A binder to this site on the PhiE125 gp8 family phage protein must cover nonpolar side chains on neighboring helices while accommodating the charged and polar groups around them, which are costly to remove from water without a partner.

Target sequence: MAVTITQNEIAPDQFPEIAPYPHRHVDDLLPEEAALSHMVIWQRIEQYIAYRFVPRTVVWHVEGEGHWTPPLAPATITAALVWENGGWSETTLPAGPYGYCLPGDGPYKITATVGEEGATVPEDVHEAYRRLHEYFRGVAEQFKADAALRSFDGDDIAPNWTARALQLSGAADLLRPYRRV

Starting binder sequence: HSDEEQDEKDARAIAMFEGLIESAEEDLEYYAQNPSSSSSPAAQQRIAWAKDLVERAKRVIAKIKQRRAERRRRQ

Folding the sequences together gives this model.
Amino acid sequence: MAVTITQNEIAPDQFPEIAPYPHRHVDDLLPEEAALSHMVIWQRIEQYIAYRFVPRTVVWHVEGEGHWTPPLAPATITAALVWENGGWSETTLPAGPYGYCLPGDGPYKITATVGEEGATVPEDVHEAYRRLHEYFRGVAEQFKADAALRSFDGDDIAPNWTARALQLSGAADLLRPYRRV
Amino acid sequence: HSDEEQDEKDARAIAMFEGLIESAEEDLEYYAQNPSSSSSPAAQQRIAWAKDLVERAKRVIAKIKQRRAERRRRQ
Repeated sequence: MAVTITQNEIAPDQFPEIAPYPHRHVDDLLPEEAALSHMVIWQRIEQYIAYRFVPRTVVWHVEGEGHWTPPLAPATITAALVWENGGWSETTLPAGPYGYCLPGDGPYKITATVGEEGATVPEDVHEAYRRLHEYFRGVAEQFKADAALRSFDGDDIAPNWTARALQLSGAADLLRPYRRV
Repeated sequence: HSDEEQDEKDARAIAMFEGLIESAEEDLEYYAQNPSSSSSPAAQQRIAWAKDLVERAKRVIAKIKQRRAERRRRQ
């Protein structure tokens, strides 16, 4: 089985727009500030899931012969290099029933476009975004409540600290179908 | 928008970005304390983006604080 050794993902410049809850939003941010918060929320979602809804370039280094599935989806391979004779040579990745079947030990440097132009964002992802947005907008108003939850039960919180906002907002359950474990 | 109203909006924006920074710094602290958990490609990406997030959010906070200070000098 082939193993992915590194992943270098180029963050996209823009993310899909998500309609806010009706009657819930006050425009408290300048356009530049709103754009950053929009990107941050999407990056939190994308860190939790393997699926990508806007195209970006990803480069993987992979070692080993046999089955390899790209760690992110949907992936279209645009270039593949194999290390041989002290240098990188162009190669192709043979298709297999569950991705690709690498013909030798490599290592490989694989470049892909991950995500499709114009992809539809599923409704549960829309809802996850809205819950995270509401969570972060309320962070100052909810500070004491959040602190009490942390002091009471640190051991029962998910082991990934990035997931605290996802868990407390309820977004994690909505995003679970889009993860690879 | 009155100056008081804008000061309140700026304070809420600062608090939001401070919360985002705190969340990212908790992640960075977790990975620093758990090196075996930081070796995967996904963890390395999370660390890099968390560091970038912190820097960008700090710059936004600084810009907001600068605008508040300029507004207060005019009062």

The starting binder lays helices 1 and 3 across a target surface that includes nonpolar L36, V40 and F136, acidic D28 and E33, and basic R44 and R137. All structures and changes in binding described here are computed predictions, not measurements. Each design introduces mutations into the best binder so far, the incumbent, and is compared with it.

M16R, in helix 1, lowers predicted affinity. The original methionine rests against target F136 and R137, whereas the mutant cannot be placed reliably on the target. A positive charge is plausibly ill suited to a position between a phenyl ring and another arginine. The starting binder remains the incumbent.

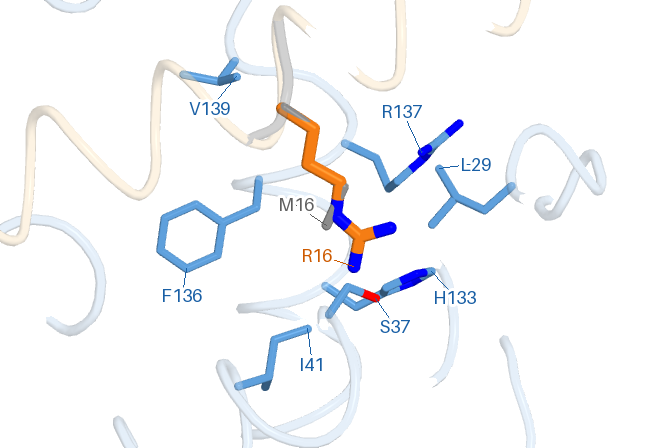
M16R is overlaid on the earlier pose near target F136 and R137, with the old side chain gray, the new one orange and target residues blue. Throughout, dashed lines are the polar contacts of just the one model drawn; a bond that most other predictions lack is treated as absent in the text.

V60M, in helix 3, increases predicted affinity greatly and is carried forward. Valine reaches only target L36, while methionine also lies against E32 and E33. Its longer, flexible chain probably covers more of this target helix, including the nonpolar stems of the glutamates. Elsewhere, binder Y30 loses contact with target W161, and binder R12 approaches the like charge of target K144.

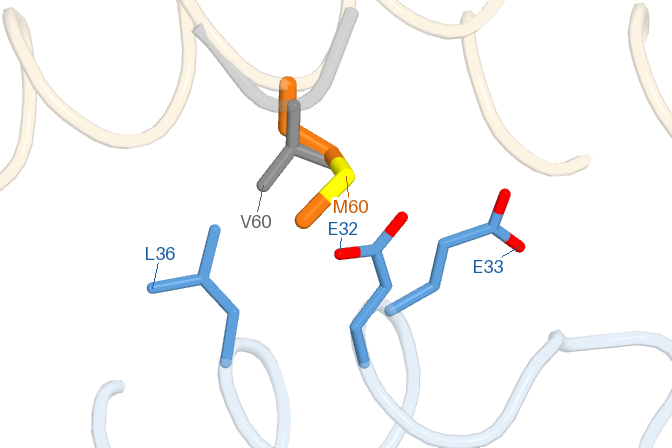
V60M is shown with target E32, E33 and L36.

Together, E8K and F17M in helix 1 are predicted to destabilize the complex severely, and neither is kept. In the incumbent, E8 has no persistent partner, and F17 sits against target E33 and L36. No dependable model of the mutant complex emerges. The loss of aromatic packing may be responsible, but its effect cannot be separated from that of the charge reversal.

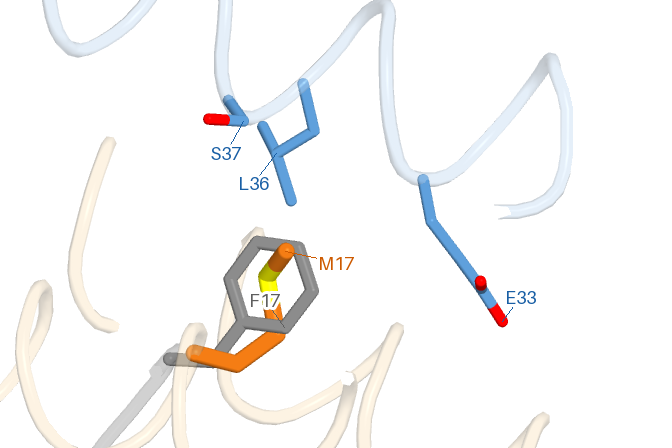
F17M is shown with target E33, L36 and S37.

With A15V and M16Y in helix 1, predicted affinity is higher, and this design becomes the incumbent. Valine retains alanine's contacts with target A140 and F143. Tyrosine keeps methionine's contacts with target L29 and F136, adds S37, H133 and R137, and hydrogen bonds to S37. A ring tipped with a hydroxyl appears well matched to this partly polar pocket, although either mutation could supply the gain.

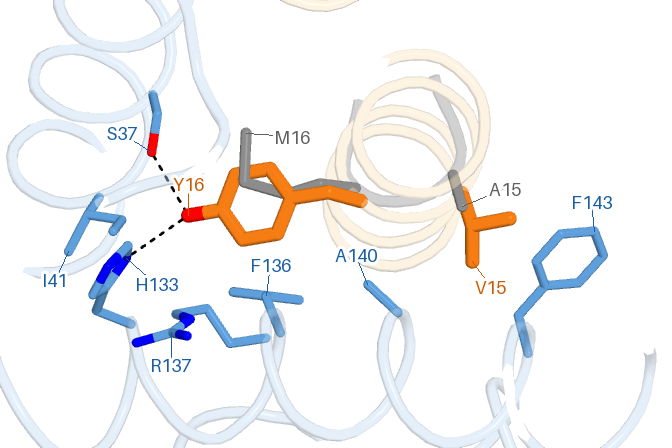
A15V and M16Y are shown with target S37, H133, F136, R137, A140 and F143.

L20F, in helix 1, leaves predicted affinity essentially unchanged. Leucine already touches target V40 and F136, and phenylalanine extends this to S37 and I41, while a salt bridge between binder E8 and target K144 disappears. The bulkier hydrophobic group seems to be accommodated without net benefit, so leucine stays.

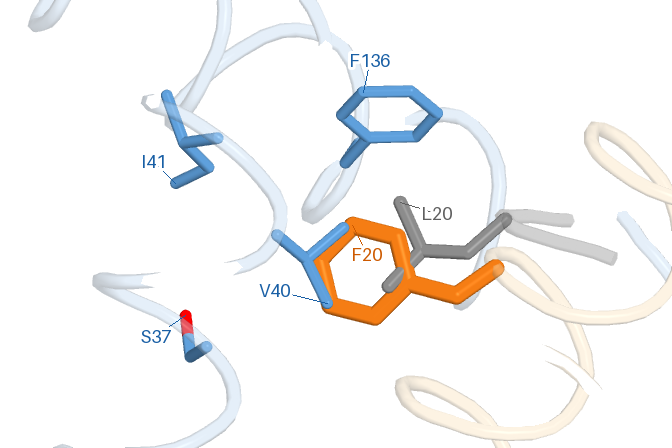
L20F is shown with target S37, V40, I41 and F136.

Combining L20K in helix 1 with L53I in helix 3 decreases predicted affinity sharply. Both leucines meet target V40, with binder L20 also against target F136 and binder L53 against target Q43. The mutant's binding geometry is uncertain. Burying a lysine charge on this nonpolar patch is a likely penalty, though the branching of isoleucine could also disturb the fit. Both leucines are retained.

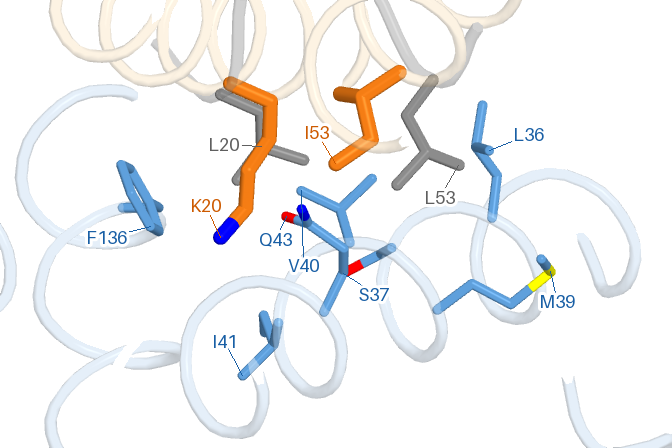
L20K and L53I are overlaid on the earlier pose near target M39, V40, Q43 and F136.

S23M in helix 1, paired with R46T in helix 3, is predicted to stabilize the complex, and both mutations enter the incumbent. Serine hydrogen bonds to target R44 and touches F136; methionine gives up that bond and packs against both. Threonine, like the arginine it replaces, contacts target Q47. Binder E8, R12 and L20 also gain contacts with target K144, E141 and S37, respectively. Added nonpolar packing may outweigh the lost hydrogen bond, but neither mutation is tested alone.

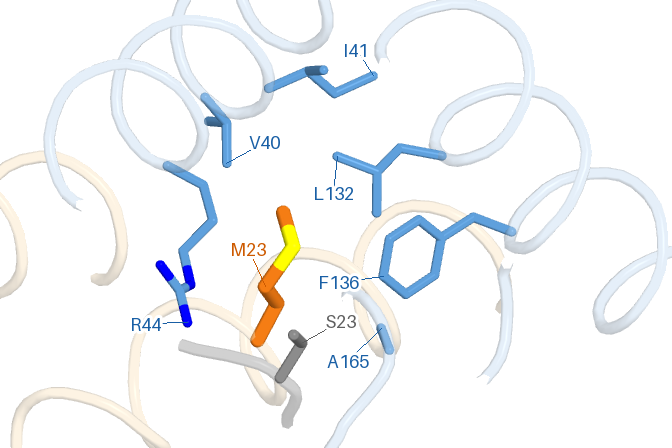
S23M is shown with target V40, I41, R44 and F136.

For R12K with Y16F, both in helix 1, predicted affinity is much lower. Lysine preserves the salt bridge to target D28 but loses arginine's packing against D28, E141 and K144. Phenylalanine cannot make the hydrogen bonds that tyrosine now forms with target S37 and H133, and it touches only S37 and F136. Several other contacts lapse, and binder D10 nears the like-charged target E33. Both conservative mutations thin the interface, so either may contribute, and the incumbent stands.

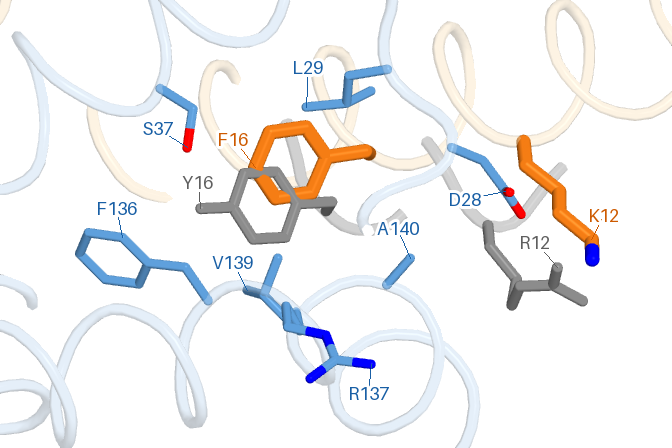
R12K and Y16F are shown with target D28, L29, S37, F136 and R137.

F17W, in helix 1, causes a large decrease in predicted affinity and is discarded. Tryptophan keeps phenylalanine's contacts with target E33 and L36 and adds S37, but the binder shifts. New contacts form at binder M23 and W49, while binder Y16 loses its hydrogen bond to target H133 and binder E8 and R12 lose some packing. The indole may be too large to fit without displacing neighboring interactions.

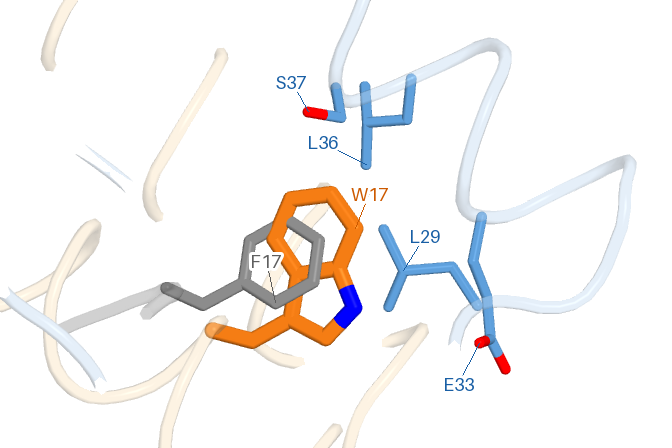
F17W is shown with target L29, E33, L36 and S37.

A design carrying A11Y in helix 1 and R67Y in helix 3 has far lower predicted affinity. Binder A11 only grazes target F152, and its replacement lies against target F143 and hydrogen bonds to its backbone. At binder position 67, however, tyrosine abolishes the salt bridge to target E33 and finds no lasting partner. Binder R12 also separates from target K144. These losses may exceed the value of the new contact, and neither mutation is adopted.

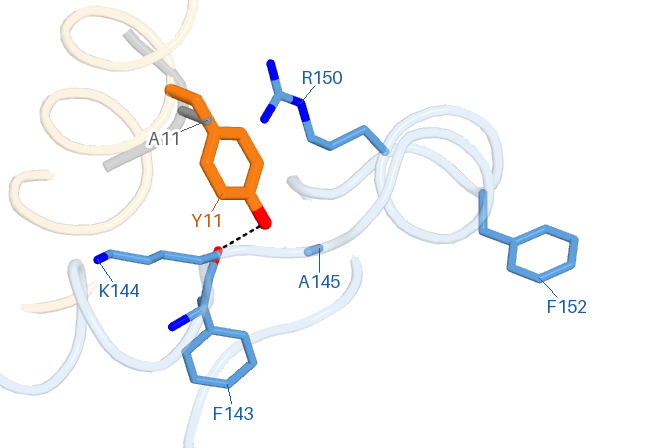
A11Y is shown with target F143, K144, R150 and F152.

A13S in helix 1 and R68E in helix 3 are jointly predicted to destabilize the complex strongly. Alanine makes only glancing contact with target L29 and E33, and serine gains a hydrogen bond to E33. Glutamate forfeits arginine's packing against target F152 and its salt bridge to D155. Reversing the charge near an aspartate is a reasonable explanation, although the serine and several contact changes elsewhere may also matter. The incumbent is unchanged.

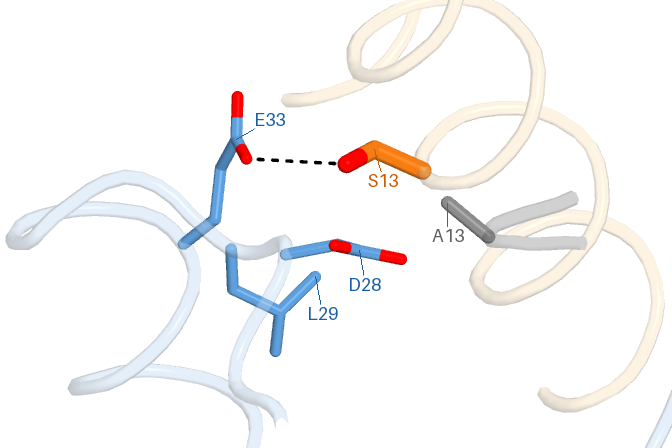
A13S is shown with target D28, L29 and E33.

With E26F, in helix 1, predicted affinity decreases. Glutamate touches target A163 and hydrogen bonds to the backbone of R164, whereas phenylalanine meets target R150 in an altered binding orientation. Binder E8 and R12 also lose contact with target K144. The backbone hydrogen bond may help hold the helix in register, and glutamate is kept.

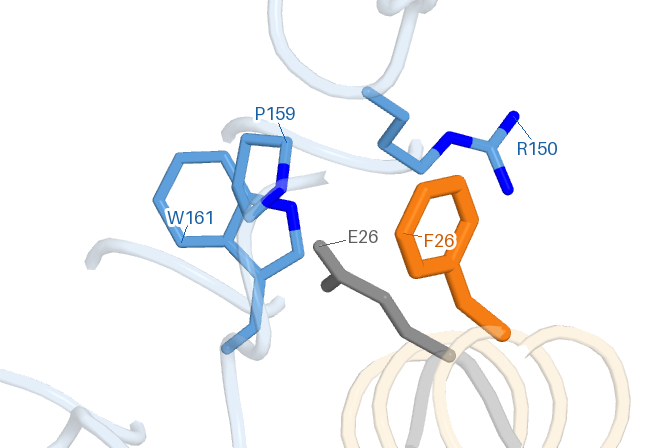
E26F is shown near target R150, P159 and W161, with the old binder overlaid on the new pose.

R72F, near the end of helix 3, has no appreciable effect on predicted affinity and is not carried forward. Arginine merely brushes target F152 and D153, and phenylalanine makes no consistent contact. Some contacts are exchanged elsewhere, but this peripheral position appears to contribute little with either side chain.

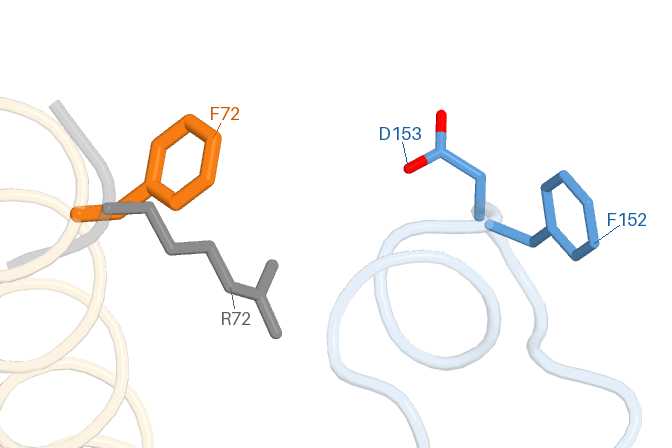
R72F is shown with target F152 and D153.

R56Y, in helix 3, reduces predicted affinity drastically, so arginine remains. In the incumbent it lies along target L36 and M39, presumably using its aliphatic stem. A rigid ring may be unable to follow the same path, but without a reliable model of the mutant complex, the contacts cannot establish the cause.

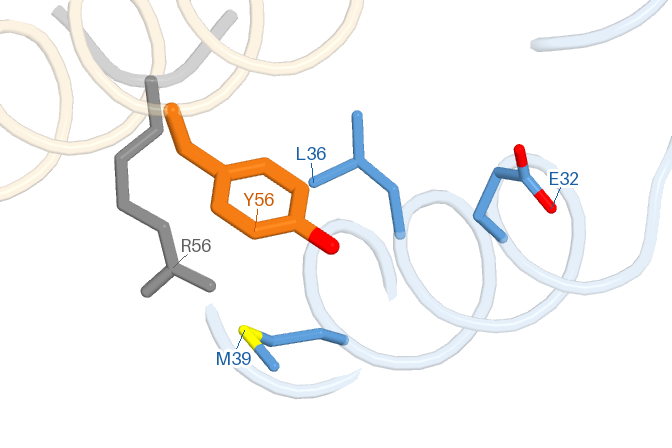
R56Y is shown with target E32, L36 and M39.

When Y16M and M60V restore the starting residues at these positions, predicted affinity decreases steeply. Methionine at binder position 16 only skims the pocket that tyrosine occupies and lacks its hydrogen bonds to target S37 and H133. Valine at position 60 retains target L36 but loses E32 and E33. The result agrees with the earlier gain from V60M alone, although it does not isolate the tyrosine's share. Neither reversion is kept.

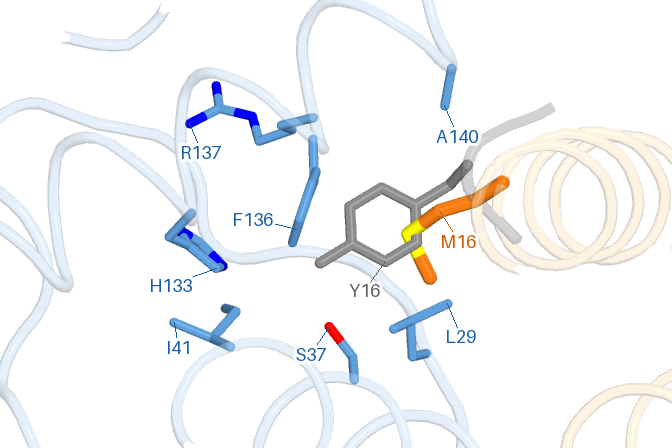
Y16M is shown with target L29, S37, H133, F136 and R137.

The best design overall carries A15V, M16Y, S23M, R46T and V60M. Its predicted affinity is much higher than that of the starting binder, and its interface is modelled with confidence.

Final binder sequence: HSDEEQDEKDARAIVYFEGLIEMAEEDLEYYAQNPSSSSSPAAQQTIAWAKDLVERAKRMIAKIKQRRAERRRRQ

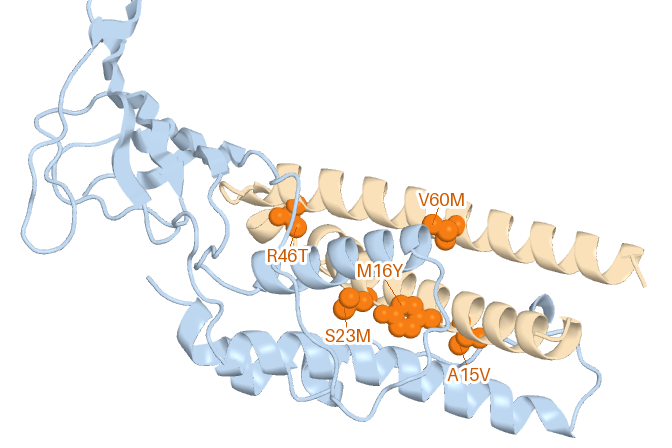
The final complex is shown with the target pale blue, the binder pale orange and the side chains that differ from the start as orange spheres.

The predictions favor a binder whose helices 1 and 3 cover target L36, V40 and F136 with well-fitted nonpolar side chains. The clearest individual preference is for methionine over valine at binder position 60, where it reaches target E32 and E33 as well as L36. Binder F17, L20, L53 and the flexible R56 complete this surface, and position 20 also tolerates phenylalanine. Tyrosine at position 16, combining ring packing with hydrogen bonds to target S37 and H133, is favored together with binder V15, as is binder M23 together with T46, although the evidence applies only to these pairs.

Around this core, the predictions favor retaining polar partners: binder E26 against the backbone of target R164 and, on the evidence of paired mutations, binder R12, R67 and R68 opposite target D28, E33 and D155, respectively. They disfavor positive charge at binder position 16 and probably 20, tryptophan at 17, phenylalanine at 26 and tyrosine at 56. A new contact is not expected to raise affinity merely by being present, particularly if it comes with a displaced binder or the loss of these salt bridges.